# Side-chain replacements in an antibody Fv against a Bacillota transcriptional regulator

The target was a transcriptional regulator from Bacillota: MHYLPAEERADVFAGYQRYTRDGGLHVFNVFVQKPFIAPPPENEPFAYPWHSGELLALYRDWLIRDSAEVVFDCNSSGVPHQHAMAKIAAQKVGG

The starting Fv, with VH and VL each numbered sequentially: VH: QVQLRESGPGLVKPSQTLSLTCTVSGDSISPNDYAWNWIRQRPGRGLEWIGYIFFGGNTVYNPSLRSRIAISLETAKNQLSLRLSSVSAADTAIYYCARSPNFFFIIIDADGLEFWGQGTLVTVSS VL: DIQMTQSPSSLSASVGDRVTITCRASHNVGIFLNWYQQKPGKAPKLLIYAADNLHSGVPSRFSGSGSRTDFTLTISSLQPEDFAAYYCQQSSNMLLTFGQGTRLEIK

The two are predicted to dock like this:
């Protein structure tokens, strides 16, 4: 389990999408980059934030059952900071 | 198949710290692969989520109990731990551990608390 | 804080009946709503995830519906093994919140 650098995202998600059954459901969260949220501390384990809307673009051919972005406070690294998180539920349409 | 089993003292005196262990078999316990939850059920009451530990060792706790909870992993022993401080009779309950999917991976045709331990009763009494 | 309220709190029904249990969220939870069954002295079992997806091994007589704030669990033809407590649970906001439960009893 690792964060995904931007250049690897399309291939990894396409792999999961191709092997998912018709009507199958994908649920996941990623941290997203927001202009009003400072970069996390260097020792923070969340290394590769996403741009808002990037997840929806990867799923443009799927039925989006739910999507939301949430900001939450975090102090896991000992330095107070915030994260924005995108949560997606997408369903594969039949081909 | 993954199995979870809670263990603990059974009886704890008021004002002490309740300490429980959940031992995992059939898979390794890693915060990066799954979220590891504690849930309790007080006598005659419904289910109450206590908290989980997940990706990077981060913890999220029920706000009503947050000041008294510590959840941790002992990966070398394949164990999840709960410490609940300053207990009272209101903390008498069956305590469950449960595993849910890692919500920073793509979860395919799954969500929720899929695997539960059998539960262990903890009684808080003088 | 998101509160989950189930209706009814208890229900009596006969084998073969169609049973409907509702769950209402105080805030929009999207489709991130799960259902659990708990028999006396046993751990809960996941029935339905993401509002309307049957968990592996769950009989097809169980179904879920709803989104946002209003959700329904339906048992199309009640069987003797379905007499249990049922709980909804939301996970939309990093916190998990259970409903208070619905006790389904034999009439």

All structures and changes in binding described here were predicted by a computational model, and none was observed in an experiment.

Trial 1. VH p.Gly56Ala / VL p.Gly30Asp lowered predicted affinity, so the starting design remained the parent sequence. VH Gly56 in CDR-H2 had only grazed target Pro45, as VL Gly30 in CDR-L1 had grazed target Asp66. The variant could not be placed reliably on the target. The new carboxylate may have repelled Asp66, or either loop may have needed the backbone freedom of glycine, but the two effects could not be separated.

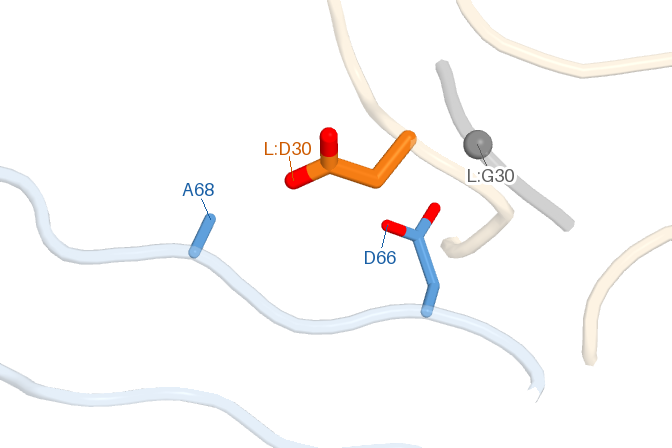
VL p.Gly30Asp near target Asp66 and Ala68, with the old side chain in gray, the new one in orange and target residues in blue. These views use one predicted model apiece and draw its polar contacts as dashes; the text follows the consensus of the predictions, so the two can differ.

Trial 2. VL p.Asp52Gly left predicted affinity about the same and was not kept. The CDR-L2 aspartate had formed a salt bridge with target Arg65, whereas glycine made no lasting contact. Elsewhere, VH Val60 settled against target Phe72 and VH Arg66 paired with target Asp73. These gains may have offset the loss, or the original bridge may have been worth little, as is common when charges remain exposed to water.

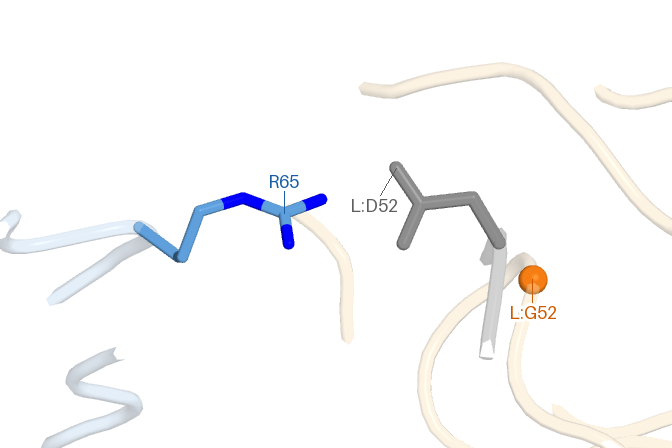
VL p.Asp52Gly beside target Arg65.

Trial 3. With VH p.Asp33Val, the Fv was about as likely to bind as before, by the model, and the parent sequence stood. This CDR-H1 aspartate had lain just within reach of target Met1, and valine found no consistent partner. Exchanging a charge for a small hydrophobic group apparently mattered little at the fringe of the interface.

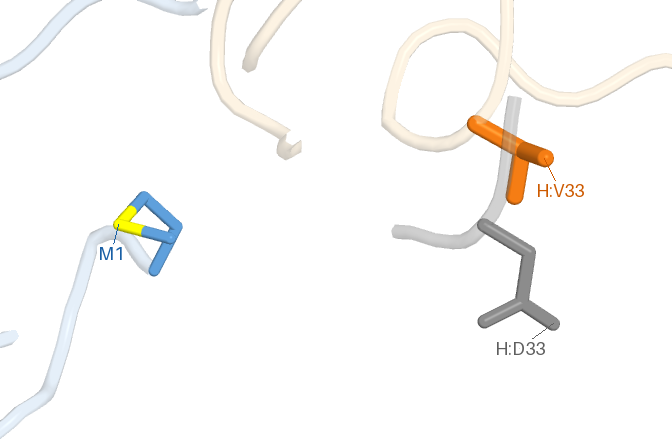
VH p.Asp33Val near target Met1.

Trial 4. VH p.Phe104Leu made no appreciable difference to predicted affinity and was set aside. In CDR-H3, the phenylalanine had rested against target Asn29, Val30, Phe31 and Met85, and leucine retained all but Val30. VH Ile107 lost its packing with target Val27, while VH Asn58, Val60 and Arg66 picked up contacts with target Glu44, Phe72 and Asp73, respectively. The patch seemed to accept a sizeable hydrophobic side chain with or without a ring.

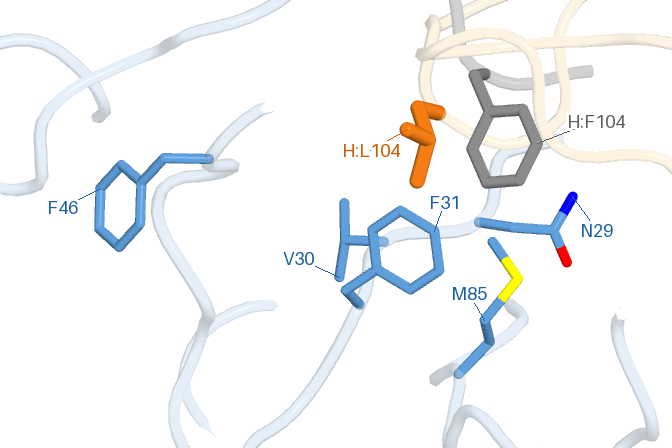
VH p.Phe104Leu among target Asn29, Val30, Phe31, Phe46 and Met85.

Trial 5. VL p.Ser91Arg raised predicted affinity and entered the parent sequence. The backbone of this CDR-L3 serine had hydrogen-bonded to target Lys87. Arginine only brushed target Val27 and Asn29, and the bond to Lys87 passed to the backbone of neighbouring VL Ser92. Meanwhile, VH Phe55 left target Tyr3, VH Asn58 lost its bond to target Ser76, and VL Phe32 no longer lay against Lys87. These contacts did not explain the gain, although they suggested that the loops had shifted.

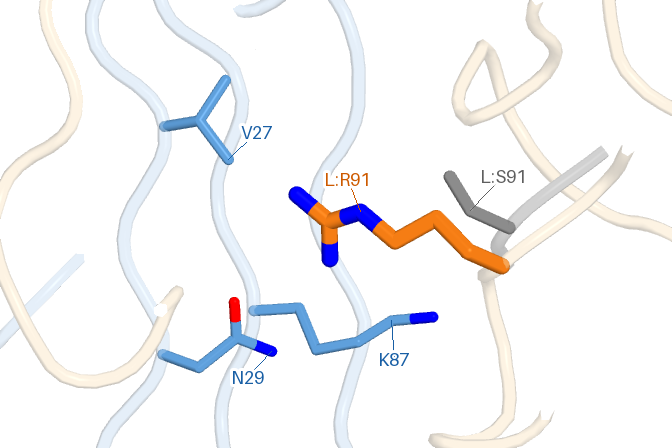
VL p.Ser91Arg with target Val27, Asn29 and Lys87.

Trial 6. VH p.Asn102Ala / VH p.Phe105Ile made the Fv more likely to bind, by the model, and both replacements were carried forward. Neither CDR-H3 position changed partners: residue 102 still had no persistent contact, and residue 105 still skimmed target Met1, Val27 and Phe28. Between them, however, VH Phe103 lost its main-chain pairing with target Asn29, while VH Phe104 gained a backbone hydrogen bond to that residue and moved off target Met85. Smaller flanking side chains may have let the loop sit more comfortably, though neither replacement could be credited alone.

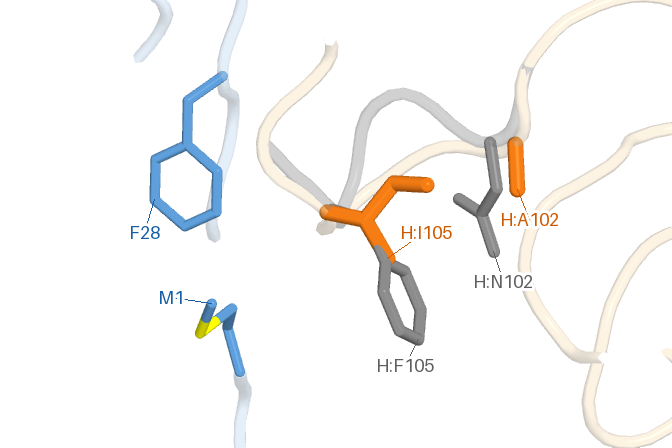
VH p.Asn102Ala / VH p.Phe105Ile near target Met1 and Phe28.

Trial 7. After VH p.Phe55Trp / VL p.Asp52Gln, predicted affinity was essentially unchanged, and the parent sequence was retained. In CDR-H2, the larger tryptophan reached target Pro45, where phenylalanine had lacked a stable partner. In CDR-L2, glutamine lay against target Arg65 but could not preserve the salt bridge. A gain and a loss may have cancelled, although trial 2 had already suggested that this charge was dispensable.

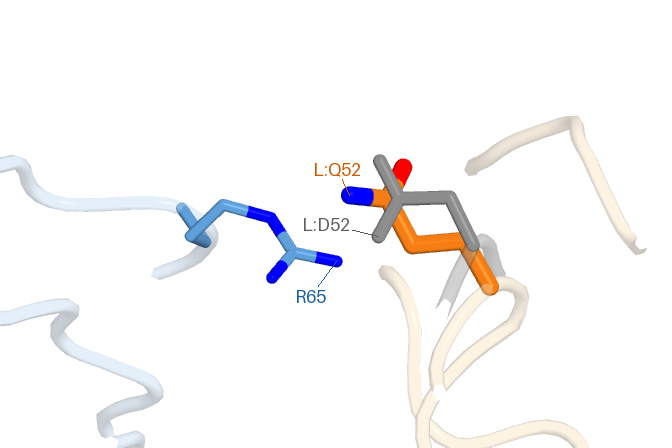
VL p.Asp52Gln beside target Arg65.

Trial 8. VH p.Ile106Val / VH p.Asp109Tyr gave a far lower predicted affinity, and the pair was dropped. In CDR-H3, Ile106 had nestled among target Met1, Phe13, Tyr16, His26 and Phe28. VH Asp109 had formed a salt bridge with target Arg21, rested on Gly24 and hydrogen-bonded to the backbone of Leu25. No dependable structure of the variant complex emerged. Valine, one carbon smaller, may have underfilled the largely aromatic pocket, while tyrosine removed a charge and added bulk at a closely fitted polar site. Either could have caused the loss.

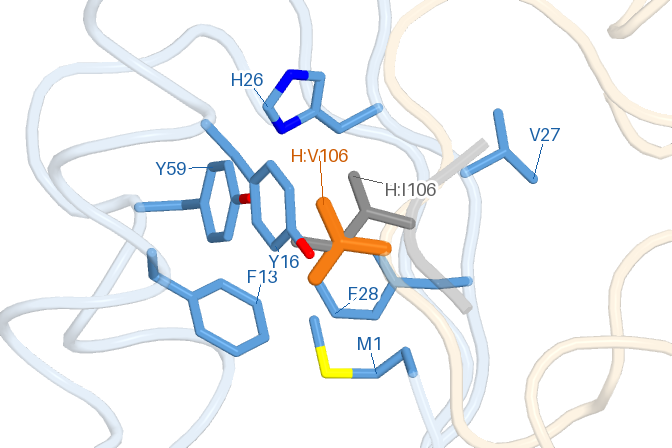
VH p.Ile106Val among target Met1, Phe13, Tyr16, His26, Val27, Phe28 and Tyr59.

Trial 9. With VL p.Met94Trp, the design was less likely to bind, by the model, so methionine stayed. Both side chains at this CDR-L3 position lay against target Phe72 and Met85, but with tryptophan the backbone hydrogen bond from VH Phe104 to target Asn29 disappeared. The rigid indole gained no new partner and may have disturbed nearby CDR-H3 in a space that flexible methionine could fit.

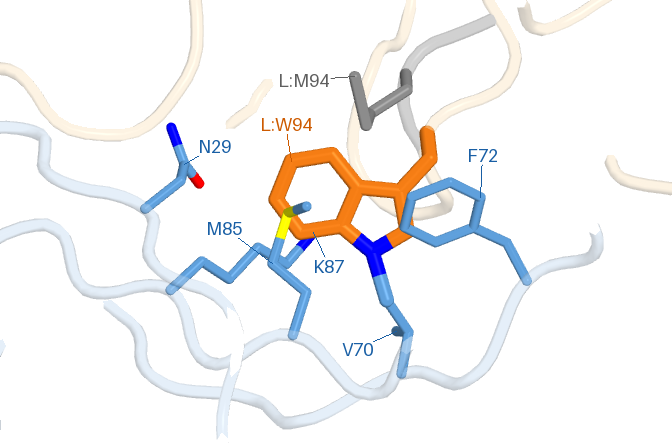
VL p.Met94Trp with target Asn29, Val70, Phe72, Met85 and Lys87.

Trial 10. VH p.Ile108Phe / VH p.Asp109Glu sharply reduced predicted affinity and left the parent sequence as it was. VH Ile108 had leaned on target His26, next to the network that VH Asp109 made with target Arg21, Gly24 and Leu25. The model found no convincing bound arrangement for the variant. Glutamate preserved the negative charge, so charge alone was not enough to rescue this stretch of CDR-H3. Its extra methylene may have misaligned the hydrogen bonds, or the phenyl ring may have crowded His26.

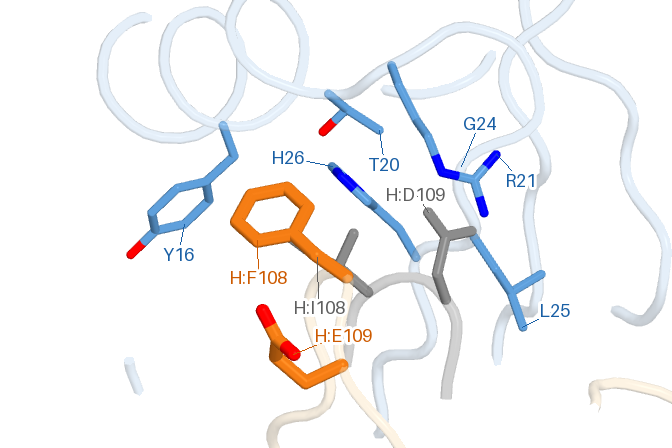
VH p.Ile108Phe / VH p.Asp109Glu with target Tyr16, Thr20, Arg21, Gly24, Leu25 and His26.

Trial 11. VH p.Val60Tyr gave a higher predicted affinity and joined the parent sequence. Valine at this CDR-H2 position had made no sustained contact in the parent, whereas tyrosine packed against target Phe72. Valine had reached that ring in trials 2 and 4, so the surface was evidently close. The longer aromatic side chain probably spanned the gap more effectively, and it cost no contact elsewhere.

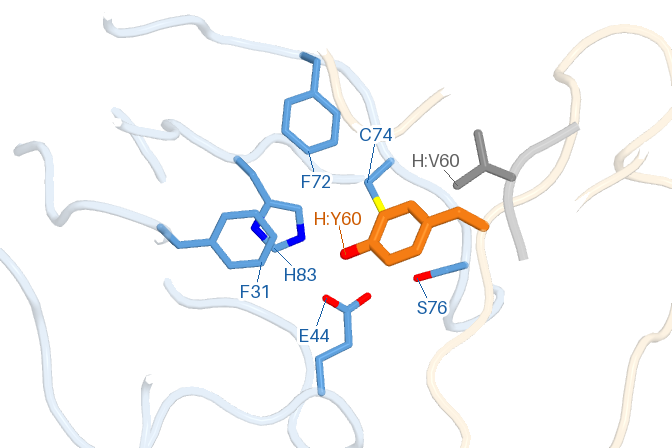
VH p.Val60Tyr with target Phe31, Glu44, Phe72, Cys74, Ser76 and His83.

Trial 12. VH p.Asp109Glu / VL p.Ile31Asn made the Fv far less likely to bind, by the model, and neither replacement was kept. In the parent sequence, VH Asp109 had engaged target Arg21, Gly24 and Leu25, while VL Ile31 in CDR-L1 had covered target Arg65 and Ala89. The variant's placement was too uncertain to assign contacts. A polar asparagine may have been a poor substitute for isoleucine. However, trials 8 and 10 had also altered Asp109 and suffered large losses, which implicated that position even though it had not been changed alone.

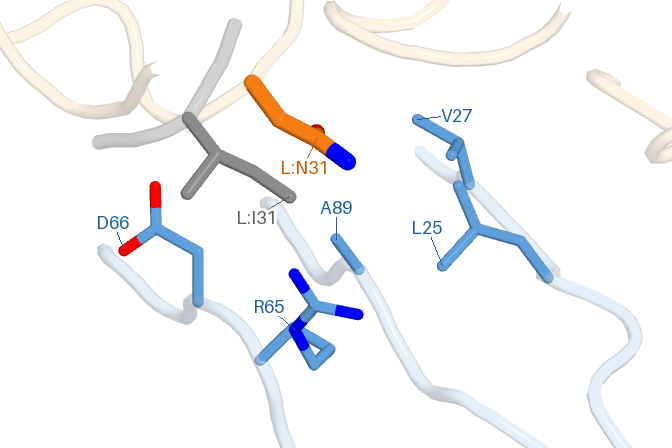
VL p.Ile31Asn with target Leu25, Val27, Arg65, Asp66 and Ala89.

Trial 13. VL p.Ile31Val held predicted affinity roughly level and was not adopted. Isoleucine had contacted target Arg65 and Ala89, and the shorter valine rested against target Asp66 instead. Both are branched and hydrophobic, so the position appeared to tolerate a small change in size and partners when that character was preserved.

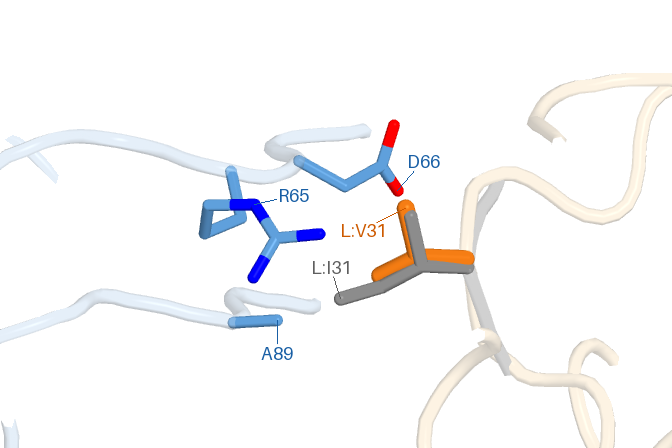
VL p.Ile31Val beside target Arg65, Asp66 and Ala89.

Trial 14. VL p.Phe32Leu left the design about equally likely to bind, by the model, and phenylalanine remained. The CDR-L1 ring had spread across target Val27, Asp66, Lys87 and Ala89, of which leucine kept only Val27. VH Tyr60 gained a contact with target Ser76. Either that compensated, or covering hydrophobic Val27 was the most useful part of the ring's work.

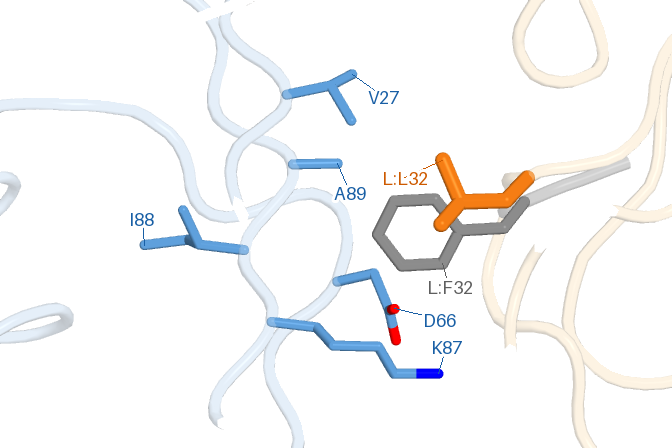
VL p.Phe32Leu with target Val27, Asp66, Lys87, Ile88 and Ala89.

Trial 15. With VL p.Gly30Asn, predicted affinity was lower, and the parent sequence was kept. Glycine had scarcely met target Asp66, whereas asparagine packed against it and hydrogen-bonded to both it and target Lys87. The VL Ile31 backbone also bonded to Asp66, and VH Tyr60 and Phe103 reached target Ser76 and Met85, respectively. In exchange, VL Ile31 lost target Arg65, VL Phe32 lost target Ala89, and VH Phe104 lost its backbone bond to target Asn29. The new polar contacts may not have repaid the cost of shedding water and displacing neighbours. Together with trial 1, this suggested that CDR-L1 fitted better with glycine here.

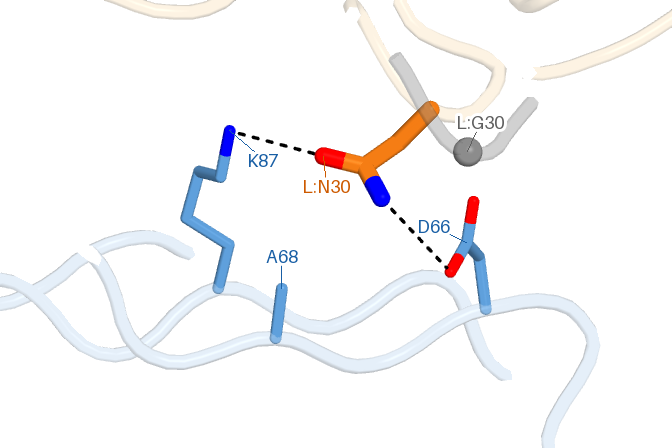
VL p.Gly30Asn near target Asp66, Ala68 and Lys87.

The best design overall carried VH p.Val60Tyr / VH p.Asn102Ala / VH p.Phe105Ile / VL p.Ser91Arg. Its predicted affinity was far higher than that of the starting Fv, and its interface was modelled with moderate confidence.

Its sequence was: VH: QVQLRESGPGLVKPSQTLSLTCTVSGDSISPNDYAWNWIRQRPGRGLEWIGYIFFGGNTYYNPSLRSRIAISLETAKNQLSLRLSSVSAADTAIYYCARSPAFFIIIIDADGLEFWGQGTLVTVSS VL: DIQMTQSPSSLSASVGDRVTITCRASHNVGIFLNWYQQKPGKAPKLLIYAADNLHSGVPSRFSGSGSRTDFTLTISSLQPEDFAAYYCQQRSNMLLTFGQGTRLEIK

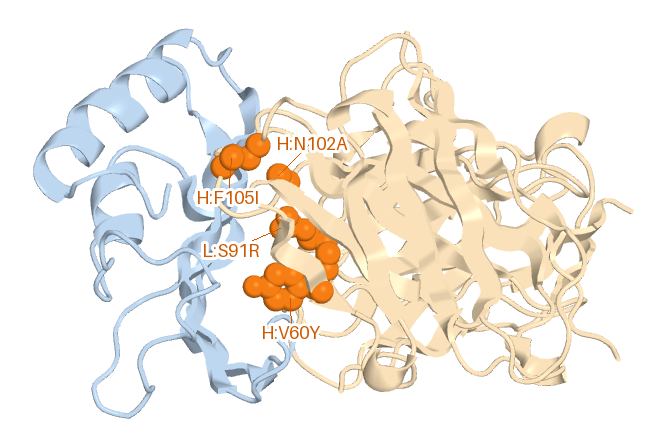
The whole final complex, with the target in pale blue, the Fv in pale orange and side chains that differ from the start as orange spheres.

For this target, the predictions favored a CDR-H3 that ran along the strand from target Leu25 to Asn29 and held it through backbone hydrogen bonds. Its main side chains were a large hydrophobe at VH 104, isoleucines at VH 106 to 108, with Ile106 in the aromatic pocket, and aspartate at VH 109 facing target Arg21. Around this core, they favored tyrosine at VH 60 and flexible methionine at VL 94 against target Phe72, with hydrophobic residues of somewhat adjustable size at VL 31 and 32. VL Arg91 and the pair of VH Ala102 and Ile105 also helped, apparently indirectly, whereas the charges at VH 33 and VL 52 were optional.

The predictions disfavored tryptophan at VL 94, polar replacements for VL Gly30, and above all the combinations that altered VH Asp109. Added bulk or hydrogen bonds at the light-chain positions 94 and 30 did not pay when CDR-H3 lost a backbone bond to the target in return.